# Shaping a minibinder against a Paenibacillus BclA domain

The target is a BclA C-terminal domain-containing protein from Paenibacillus.

Target sequence: MDNVTANSLSAFSSASQLLKAGVPIAFHEITAKNGKGITLIEGTGDIHLSPNAVYFVSYSIGVTIPKDYNEVTTILSLNNEVLNSSLSSNSNFPPGVSGNLSGSAIVNTKTGPNILTLVGEFGETVYDNACINIVRIA

Starting binder: SKQKILRYEGMLNFLEYNISRAEAAVEAGEEEGDEDYLEGAEKQLERVEDKYEDMLEAYEKYKEENQ

Predicted starting complex, target first:
């Protein structure tokens, strides 16, 4: 059975979160979890991935353009490396405008720590309705 | 431009946060005596410190060229 079973995790937060760039967005509720390869403590943003594997990651999140900016961005990061394929942005809008961002990445994990986070690239931004889905694909 | 300066500052803040996390991982590896984990954590710390230095250099160069 384990030979054909994928590891997966879905998590969500309905909380409004005011966060500086680089600070991981938190997920307050694990809504689905299968297998042992993906772990998260509810209310935190550090998602631990088993080493030597391949994962597909998808996120969706509400954002509000921060004060003094005309854009907002989100991106996935693995161990301090942003995953450019997951970058999402909303631009050319005044501060205070709300929208939704989404992105995805294929993540290859290595020996040692593998900590996946979702972060904003700049500004102090309000996030809401954060959702992330992770599936091991190899 | 102001937006590009803010982007650099955000990325530096991100790397500072990851340095702190990598330092905590090294400390945890030392405390538990887990040599494989510790080796990985130490490599992560070195890599993120190098990226921070490179980003800081790029940021300072940009400020000097665009003031």
């Amino acid at each position: 059975m384990d030979n054909v079973t994928a590891n997966s995790l879905s998590a969500f937060s309905s909380a409004s979160q005011l966060l500086k760039a680089g600070v991981p967005i938190a997920f307050h509720e694990i809504t689905a979890k299968n297998g042992k390869g993906i772990t998260l403590i509810e209310g935190t943003g550090d998602i631990h991935l088993s080493p030597n594997a391949v994962y597909f990651v998808s996120y969706s999140i509400g954002v509000t353009i921060p004060k003094d900016y005309n854009e907002v961005t989100t991106i996935l990061s693995l161990n301090n490396e942003v995953l450019n394929s997951s970058l999402s942005s909303n631009s050319n809008f005044p501060p205070g405008v709300s929208g939704n961002l989404s992105g995805s990445a294929i993540v290859n994990t290595k020996t040692g720590p593998n900590i996946l986070t979702l972060v904003g690239e700049f500004g102090e931004t309000v996030y809401d309705n954060a959702c992330i889905n992770i599936v091991r694909i190899a | 431009s102001k937006q590009k300066i803010l982007r650099y500052e955000g990325m530096l803040n991100f790397l500072e946060y990851n340095i702190s996390r990598a330092e905590a991982a090294v400390e945890a590896g030392e405390e538990e005596g887990d040599e494989d984990y510790l080796e990985g954590a130490e490599k992560q710390l070195e890599r993120v410190e190098d990226k921070y230095e490179d980003m800081l250099e790029a940021y300072e160069k940009y400020k000097e060229e665009n003031q």

All structures and outcomes here come from a structural model and remain unverified predictions.

## Along helix 1

Problem: The starting binder is the first template, and the model cannot place it reliably, so its Phe14 has no known partner. What does swapping Phe14 to Asn do?

Solution: The swap is disfavored by the calculation. The binder stays unplaced, leaving no contacts to explain why.

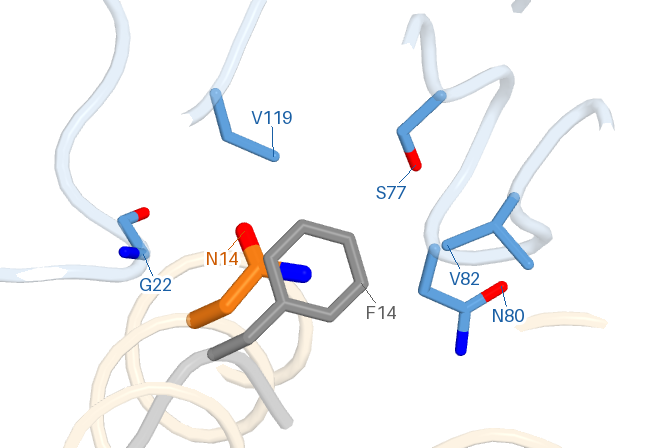
Phe14 to Asn near the target's Gly22, Ser77 and Asn80, with the old side chain gray, the new one orange and target residues blue. Only one of the repeated predictions is pictured each time, with dashes for its possible hydrogen bonds; the description keeps to bonds found in a majority of the models.

Problem: The binder's Arg21 also lacks defined contacts. How does Arg21 to Ser fare?

Solution: The calculation is indifferent. Removing the long, charged side chain leaves the placement uncertain, and the template stands.

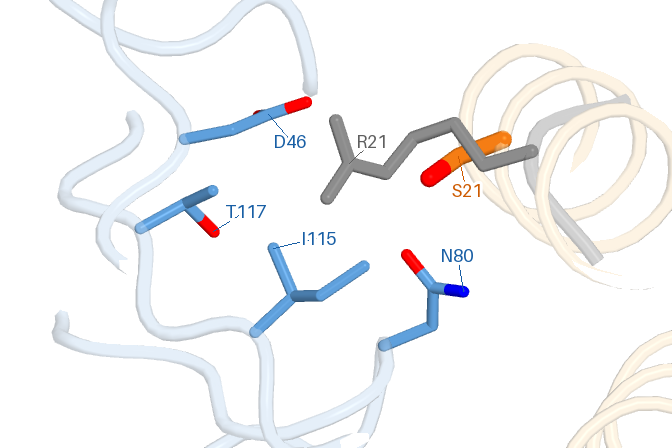
Arg21 to Ser near the target's Asp46 and Ile115.

Problem: What about shortening the binder's Leu6 to Val, again with no established partner?

Solution: This round is disfavored, and no clear docking emerges. Valine suits helices less well than leucine, which may contribute.

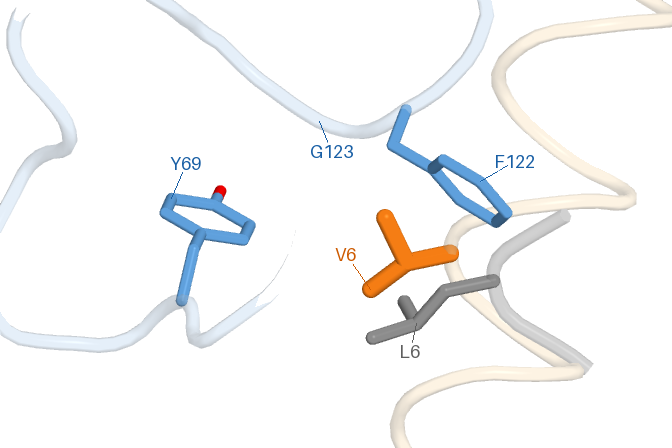
Leu6 to Val near the target's Tyr69 and Phe122.

Problem: Phe14 to Leu keeps that unplaced binder residue hydrophobic but removes its ring. What follows?

Solution: The calculation disfavors it, and the interface remains unresolved.

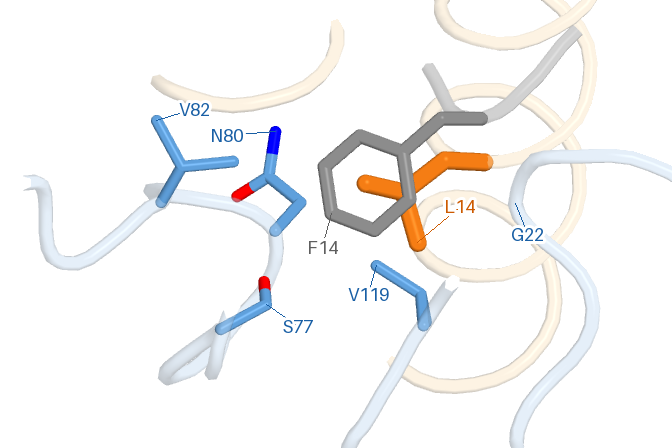
Phe14 to Leu near the target's Ser77, Asn80 and Val119.

Problem: The binder's Gly10 has no side chain and no assigned contacts. What does Gly10 to Ile bring?

Solution: The added bulk is disfavored. With the binder still adrift, the cause is unclear.

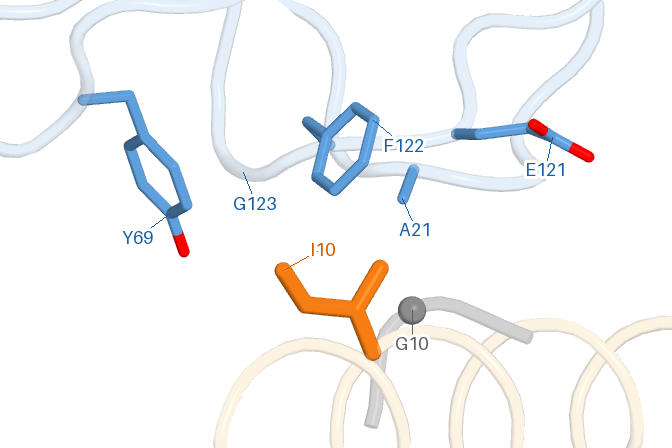
Gly10 to Ile near the target's Ala21 and Glu121.

Problem: How does a shorter, mostly neutral ring fare at the binder's position 21, still without known neighbors, in Arg21 to His?

Solution: Histidine is disfavored where serine makes no difference, though neither yields a dependable complex to compare.

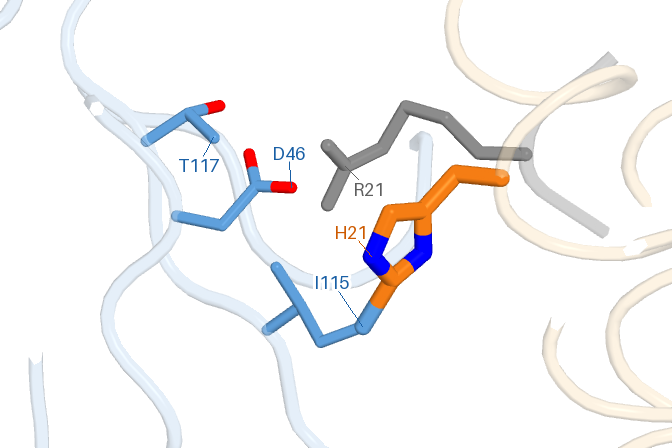
Arg21 to His near the target's Asp46, Ile115 and Thr117.

## Across both helices

Problem: In helix 2, the binder's Gln44 has no settled partner either. What comes of Gln44 to His?

Solution: The calculation disfavors the swap and still finds no convincing arrangement.

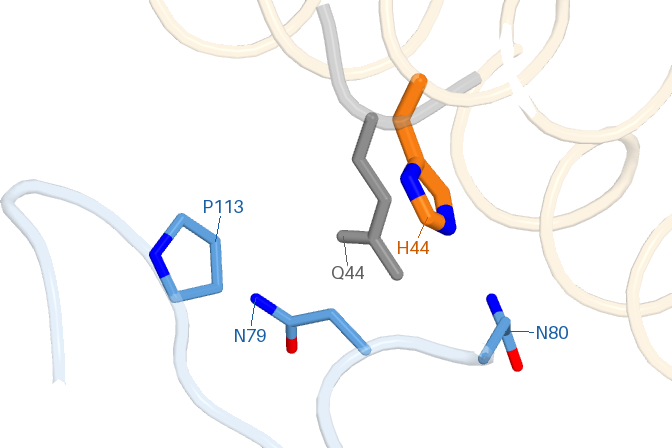
Gln44 to His near the target's Asn79, Asn80 and Pro113.

Problem: What happens when three binder residues with undefined contacts change together: Gln3 to Ser, Phe14 to Leu and Tyr37 to Met?

Solution: The set is disfavored, much as Leu14 is alone, and the docking stays uncertain.

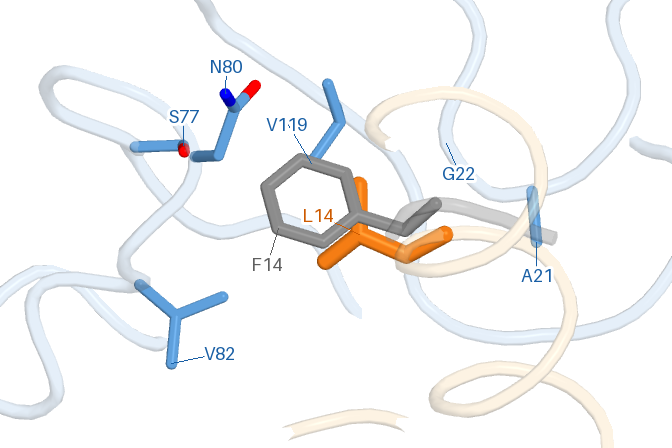
Phe14 to Leu near the target's Gly22, Ser77 and Asn80.

Problem: And Phe14 to His, Asn18 to Lys and Lys51 to Leu, all likewise without mapped contacts?

Solution: This trio is also disfavored. No reliable interface appears, so no single swap can be blamed.

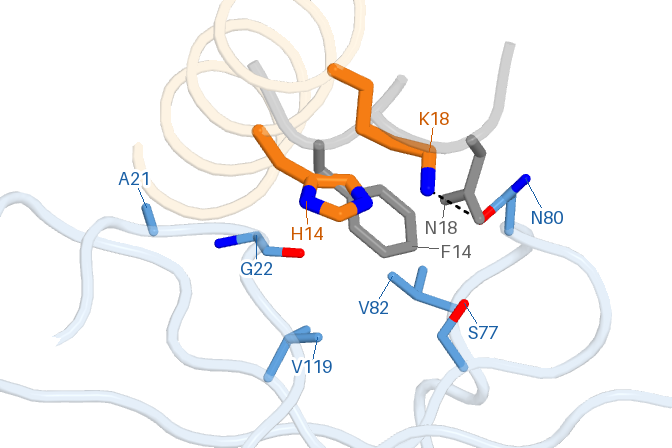
Phe14 to His and Asn18 to Lys near the target's Ser77, Asn80 and Val82.

Problem: The binder's Ala22 offers only a methyl group and has no known partner. What does Ala22 to Phe do?

Solution: It is strongly favored by the calculation and joins the template. The binder now takes a defined position, with Phe22 lying against the target's Asn79, Asn80, Pro113 and Ile115. Proline and isoleucine offer nonpolar surface, and covering it with a broad ring probably anchors the helix.

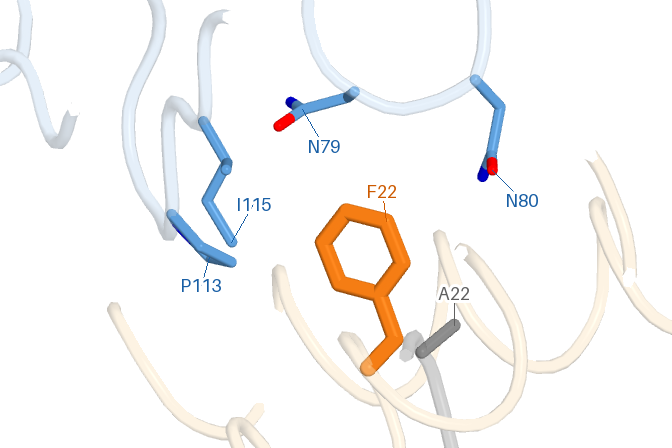
Ala22 to Phe beside the target's Asn79, Asn80, Pro113 and Ile115.

## The target-facing side of helix 1

Problem: In the new template, the binder's Phe14 rests on the target's Ser77 and Asn80. How does Phe14 to Asn fare here?

Solution: The calculation strongly disfavors it. Asn14 touches the target's Gly22 and hydrogen-bonds to Asn80, but the binder's Asn18 and Gln44 lose hydrogen bonds to the target's Asn79 and Asn80, respectively. With no other swap to compensate, the small amide seems a poor substitute for the ring's packing.

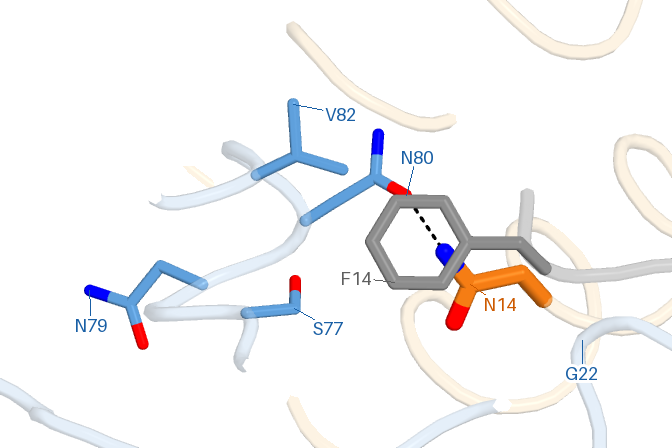
Phe14 to Asn beside the target's Gly22, Ser77 and Asn80.

Problem: What if Phe14 to Asn comes with Gln3 to Arg and Glu32 to Asp? Phe14 has the same partners, Gln3 grazes the target's Asn70, Glu71 and Phe122, and Glu32 makes no lasting contact.

Solution: The calculation rates this about level with the template, which is kept. Arg3 forms a salt bridge with the target's Glu71 and leans on Tyr69 and Phe122. Asn14 hydrogen-bonds to the target's Gly22 backbone, while Asp32 stays uninvolved. Gains near the binder's N-terminus may offset the missing ring and contacts lost by Phe22 and Gln44.

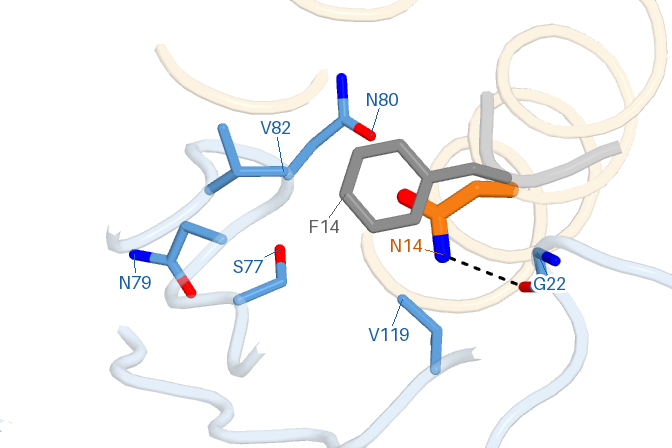
Phe14 to Asn beside the target's Gly22, Ser77 and Asn80.

Problem: The binder's Ala25 just brushes the target's Pro113. What is the effect of Ala25 to Lys?

Solution: The swap is heavily disfavored, and the model can no longer place the binder. A long, charged side chain probably fits badly so close to the nonpolar patch under Phe22.

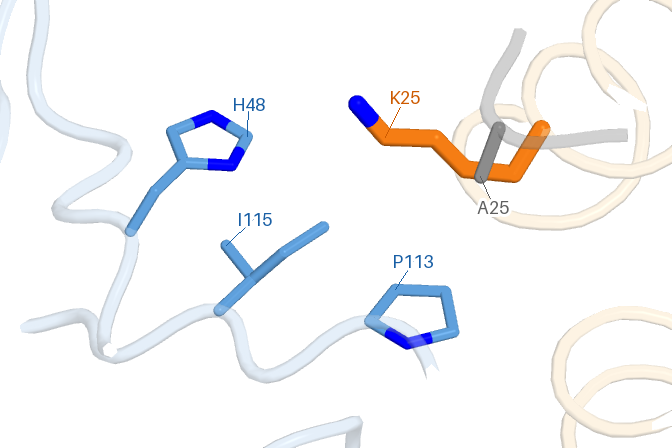
Ala25 to Lys near the target's His48, Pro113 and Ile115.

## Around the target's Asn80 and Asp46

Problem: The binder's Gly10 skims the target's Ala21 and Gly22. Its Gln44 packs against the target's Asn79 and hydrogen-bonds to Asn80, which Arg47 lightly touches. What do Gly10 to Val, Gln44 to Leu and Arg47 to Thr do together?

Solution: They are disfavored by a wide margin. Val10 meets the target's Ala21, Leu44 contacts Asn79 and Pro113 without hydrogen bonds, and Thr47 only grazes Asn80. The binder's Leu6 also leaves the target's Tyr69, and Asn13 loses its bond to the target's Ala21 backbone. Valine may push helix 1 away, but the three effects cannot be separated.

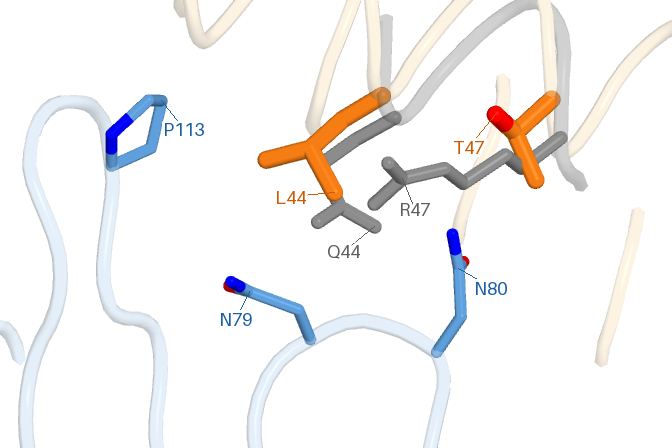
Gln44 to Leu and Arg47 to Thr beside the target's Asn79, Asn80 and Pro113.

Problem: The binder's Arg21 now packs against the target's Ile115 and Asp46, forming a salt bridge with the latter. What does Arg21 to Ser change?

Solution: Again the calculation has no real preference, and the template stands. Ser21 and the binder's Tyr17 both hydrogen-bond to the target's Asp46, while Asn18 loses its bonds to Asn79 and Asn80. Two hydroxyls apparently serve this carboxylate about as well as a positive charge.

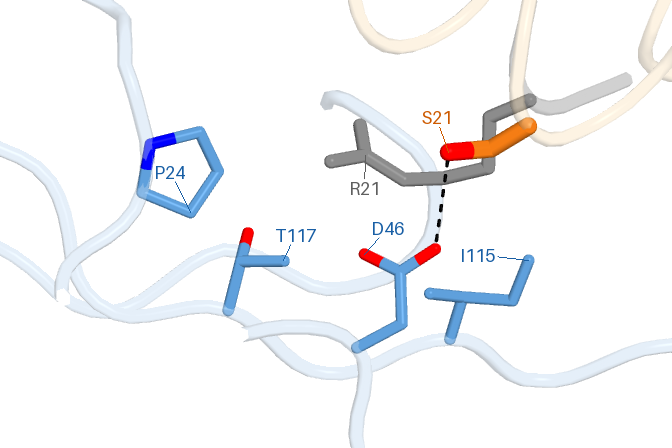
Arg21 to Ser beside the target's Asp46 and Ile115.

Problem: What about combining Phe14 to Asn, Asn18 to Met and Arg21 to Ser? Phe14 lies on the target's Ser77 and Asn80, Asn18 hydrogen-bonds to Asn80 and the Asn79 backbone, and Arg21 pairs with Asp46.

Solution: The combination is favored by the calculation, and all three swaps enter the template. Met18 packs against the target's Asn79, Asn80 and Ile115. Asn14 hydrogen-bonds to the target's Gly22 backbone and Asn80, and Ser21 and Tyr17 bond to Asp46. Flexible methionine plausibly extends the nonpolar contact beside Phe22 while Asn14 takes over bonding to Asn80. Met18 is not tested alone, so the credit belongs to the set.

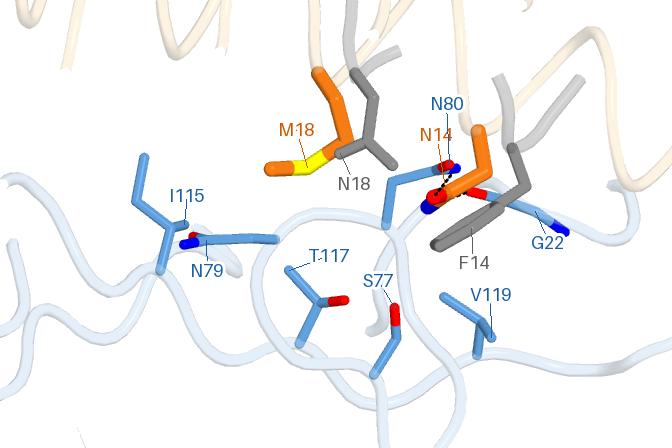
Phe14 to Asn and Asn18 to Met beside the target's Gly22, Asn79, Asn80 and Ile115.

## Near the target's Gly22 and Gly112

Problem: The binder's Gly10 sits lightly by the target's Ala21, Gly22 and Glu121, its Asn14 bridges Gly22 and Asn80, and its Asp36 skims Gly112. How do Gly10 to Gln, Asn14 to Gln and Asp36 to Ile fare?

Solution: The calculation strongly disfavors them. Gln10 presses on the target's Ala21 and Glu121, and Ile36 stays marginal. Gln14 hydrogen-bonds to the target's Ser77 instead of Gly22 and Asn80, and the binder's Lys51 loses its bond to Asn80. The longer amide may overshoot, or position 10 may be crowded; neither is isolated.

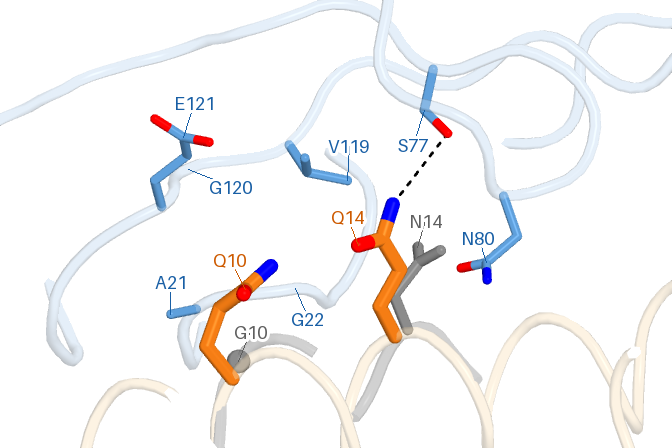
Asn14 to Gln and Gly10 to Gln beside the target's Ala21, Gly22, Ser77, Asn80 and Glu121.

Problem: What does removing a charge do in Asp36 to Asn, where the binder makes only glancing contact with the target's Gly112?

Solution: The swap is neither favored nor disfavored, so the template keeps Asp36. Asn36 merely brushes the target's Thr111 and Gly112, suggesting this charge matters little.

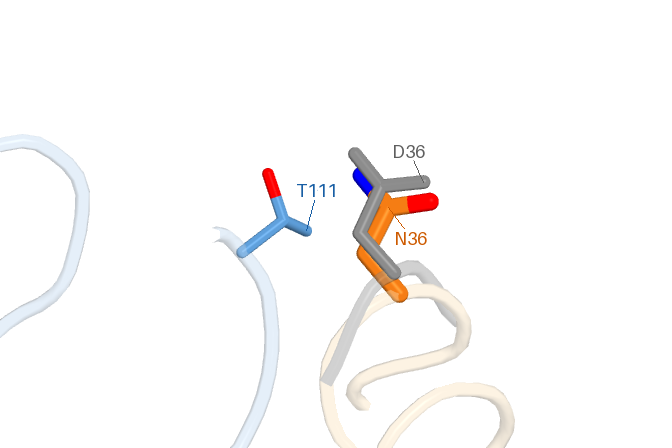
Asp36 to Asn beside the target's Thr111.

## What the target wants

The best design carries Ala22 to Phe, Phe14 to Asn, Asn18 to Met and Arg21 to Ser. The calculation strongly favors it over the start and models its interface confidently.

Final binder: SKQKILRYEGMLNNLEYMISSFEAAVEAGEEEGDEDYLEGAEKQLERVEDKYEDMLEAYEKYKEENQ

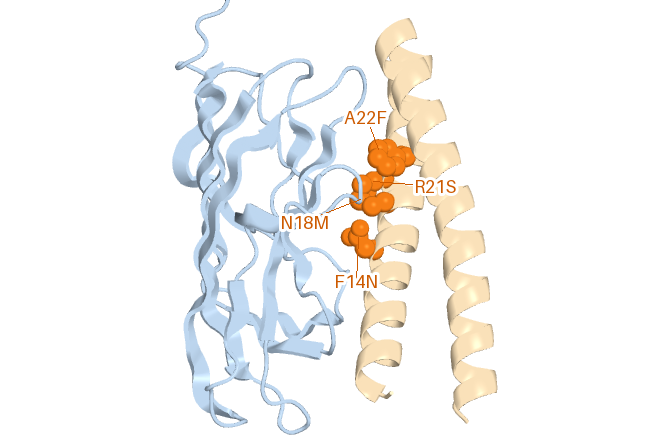
The whole final complex, with the target pale blue, the binder pale orange and side chains that differ from the start as orange spheres.

Above all, the predictions favor an aromatic ring at binder position 22, covering the target's Asn79, Pro113 and Ile115. Met18 packs beside it, and the binder's Ala25, Tyr37 and Ala41 surround the target's Pro113.

Around that patch, they favor polar groups of the right reach. Asn14 bridges the target's Gly22 and Asn80, but is favored only alongside Met18 and Ser21. The target's Asp46 accepts either Arg21 or the hydroxyls of Ser21 and Tyr17. In helix 2, Gln44 rests on the target's Asn79, Arg47 pairs with Glu81, and Lys51 bonds to Asn80.

The predictions discourage lysine at binder position 25 and giving up Phe14 without compensation. Every design that enlarges Gly10 is also disfavored, though usually with other swaps present, so glycine is the cautious choice there.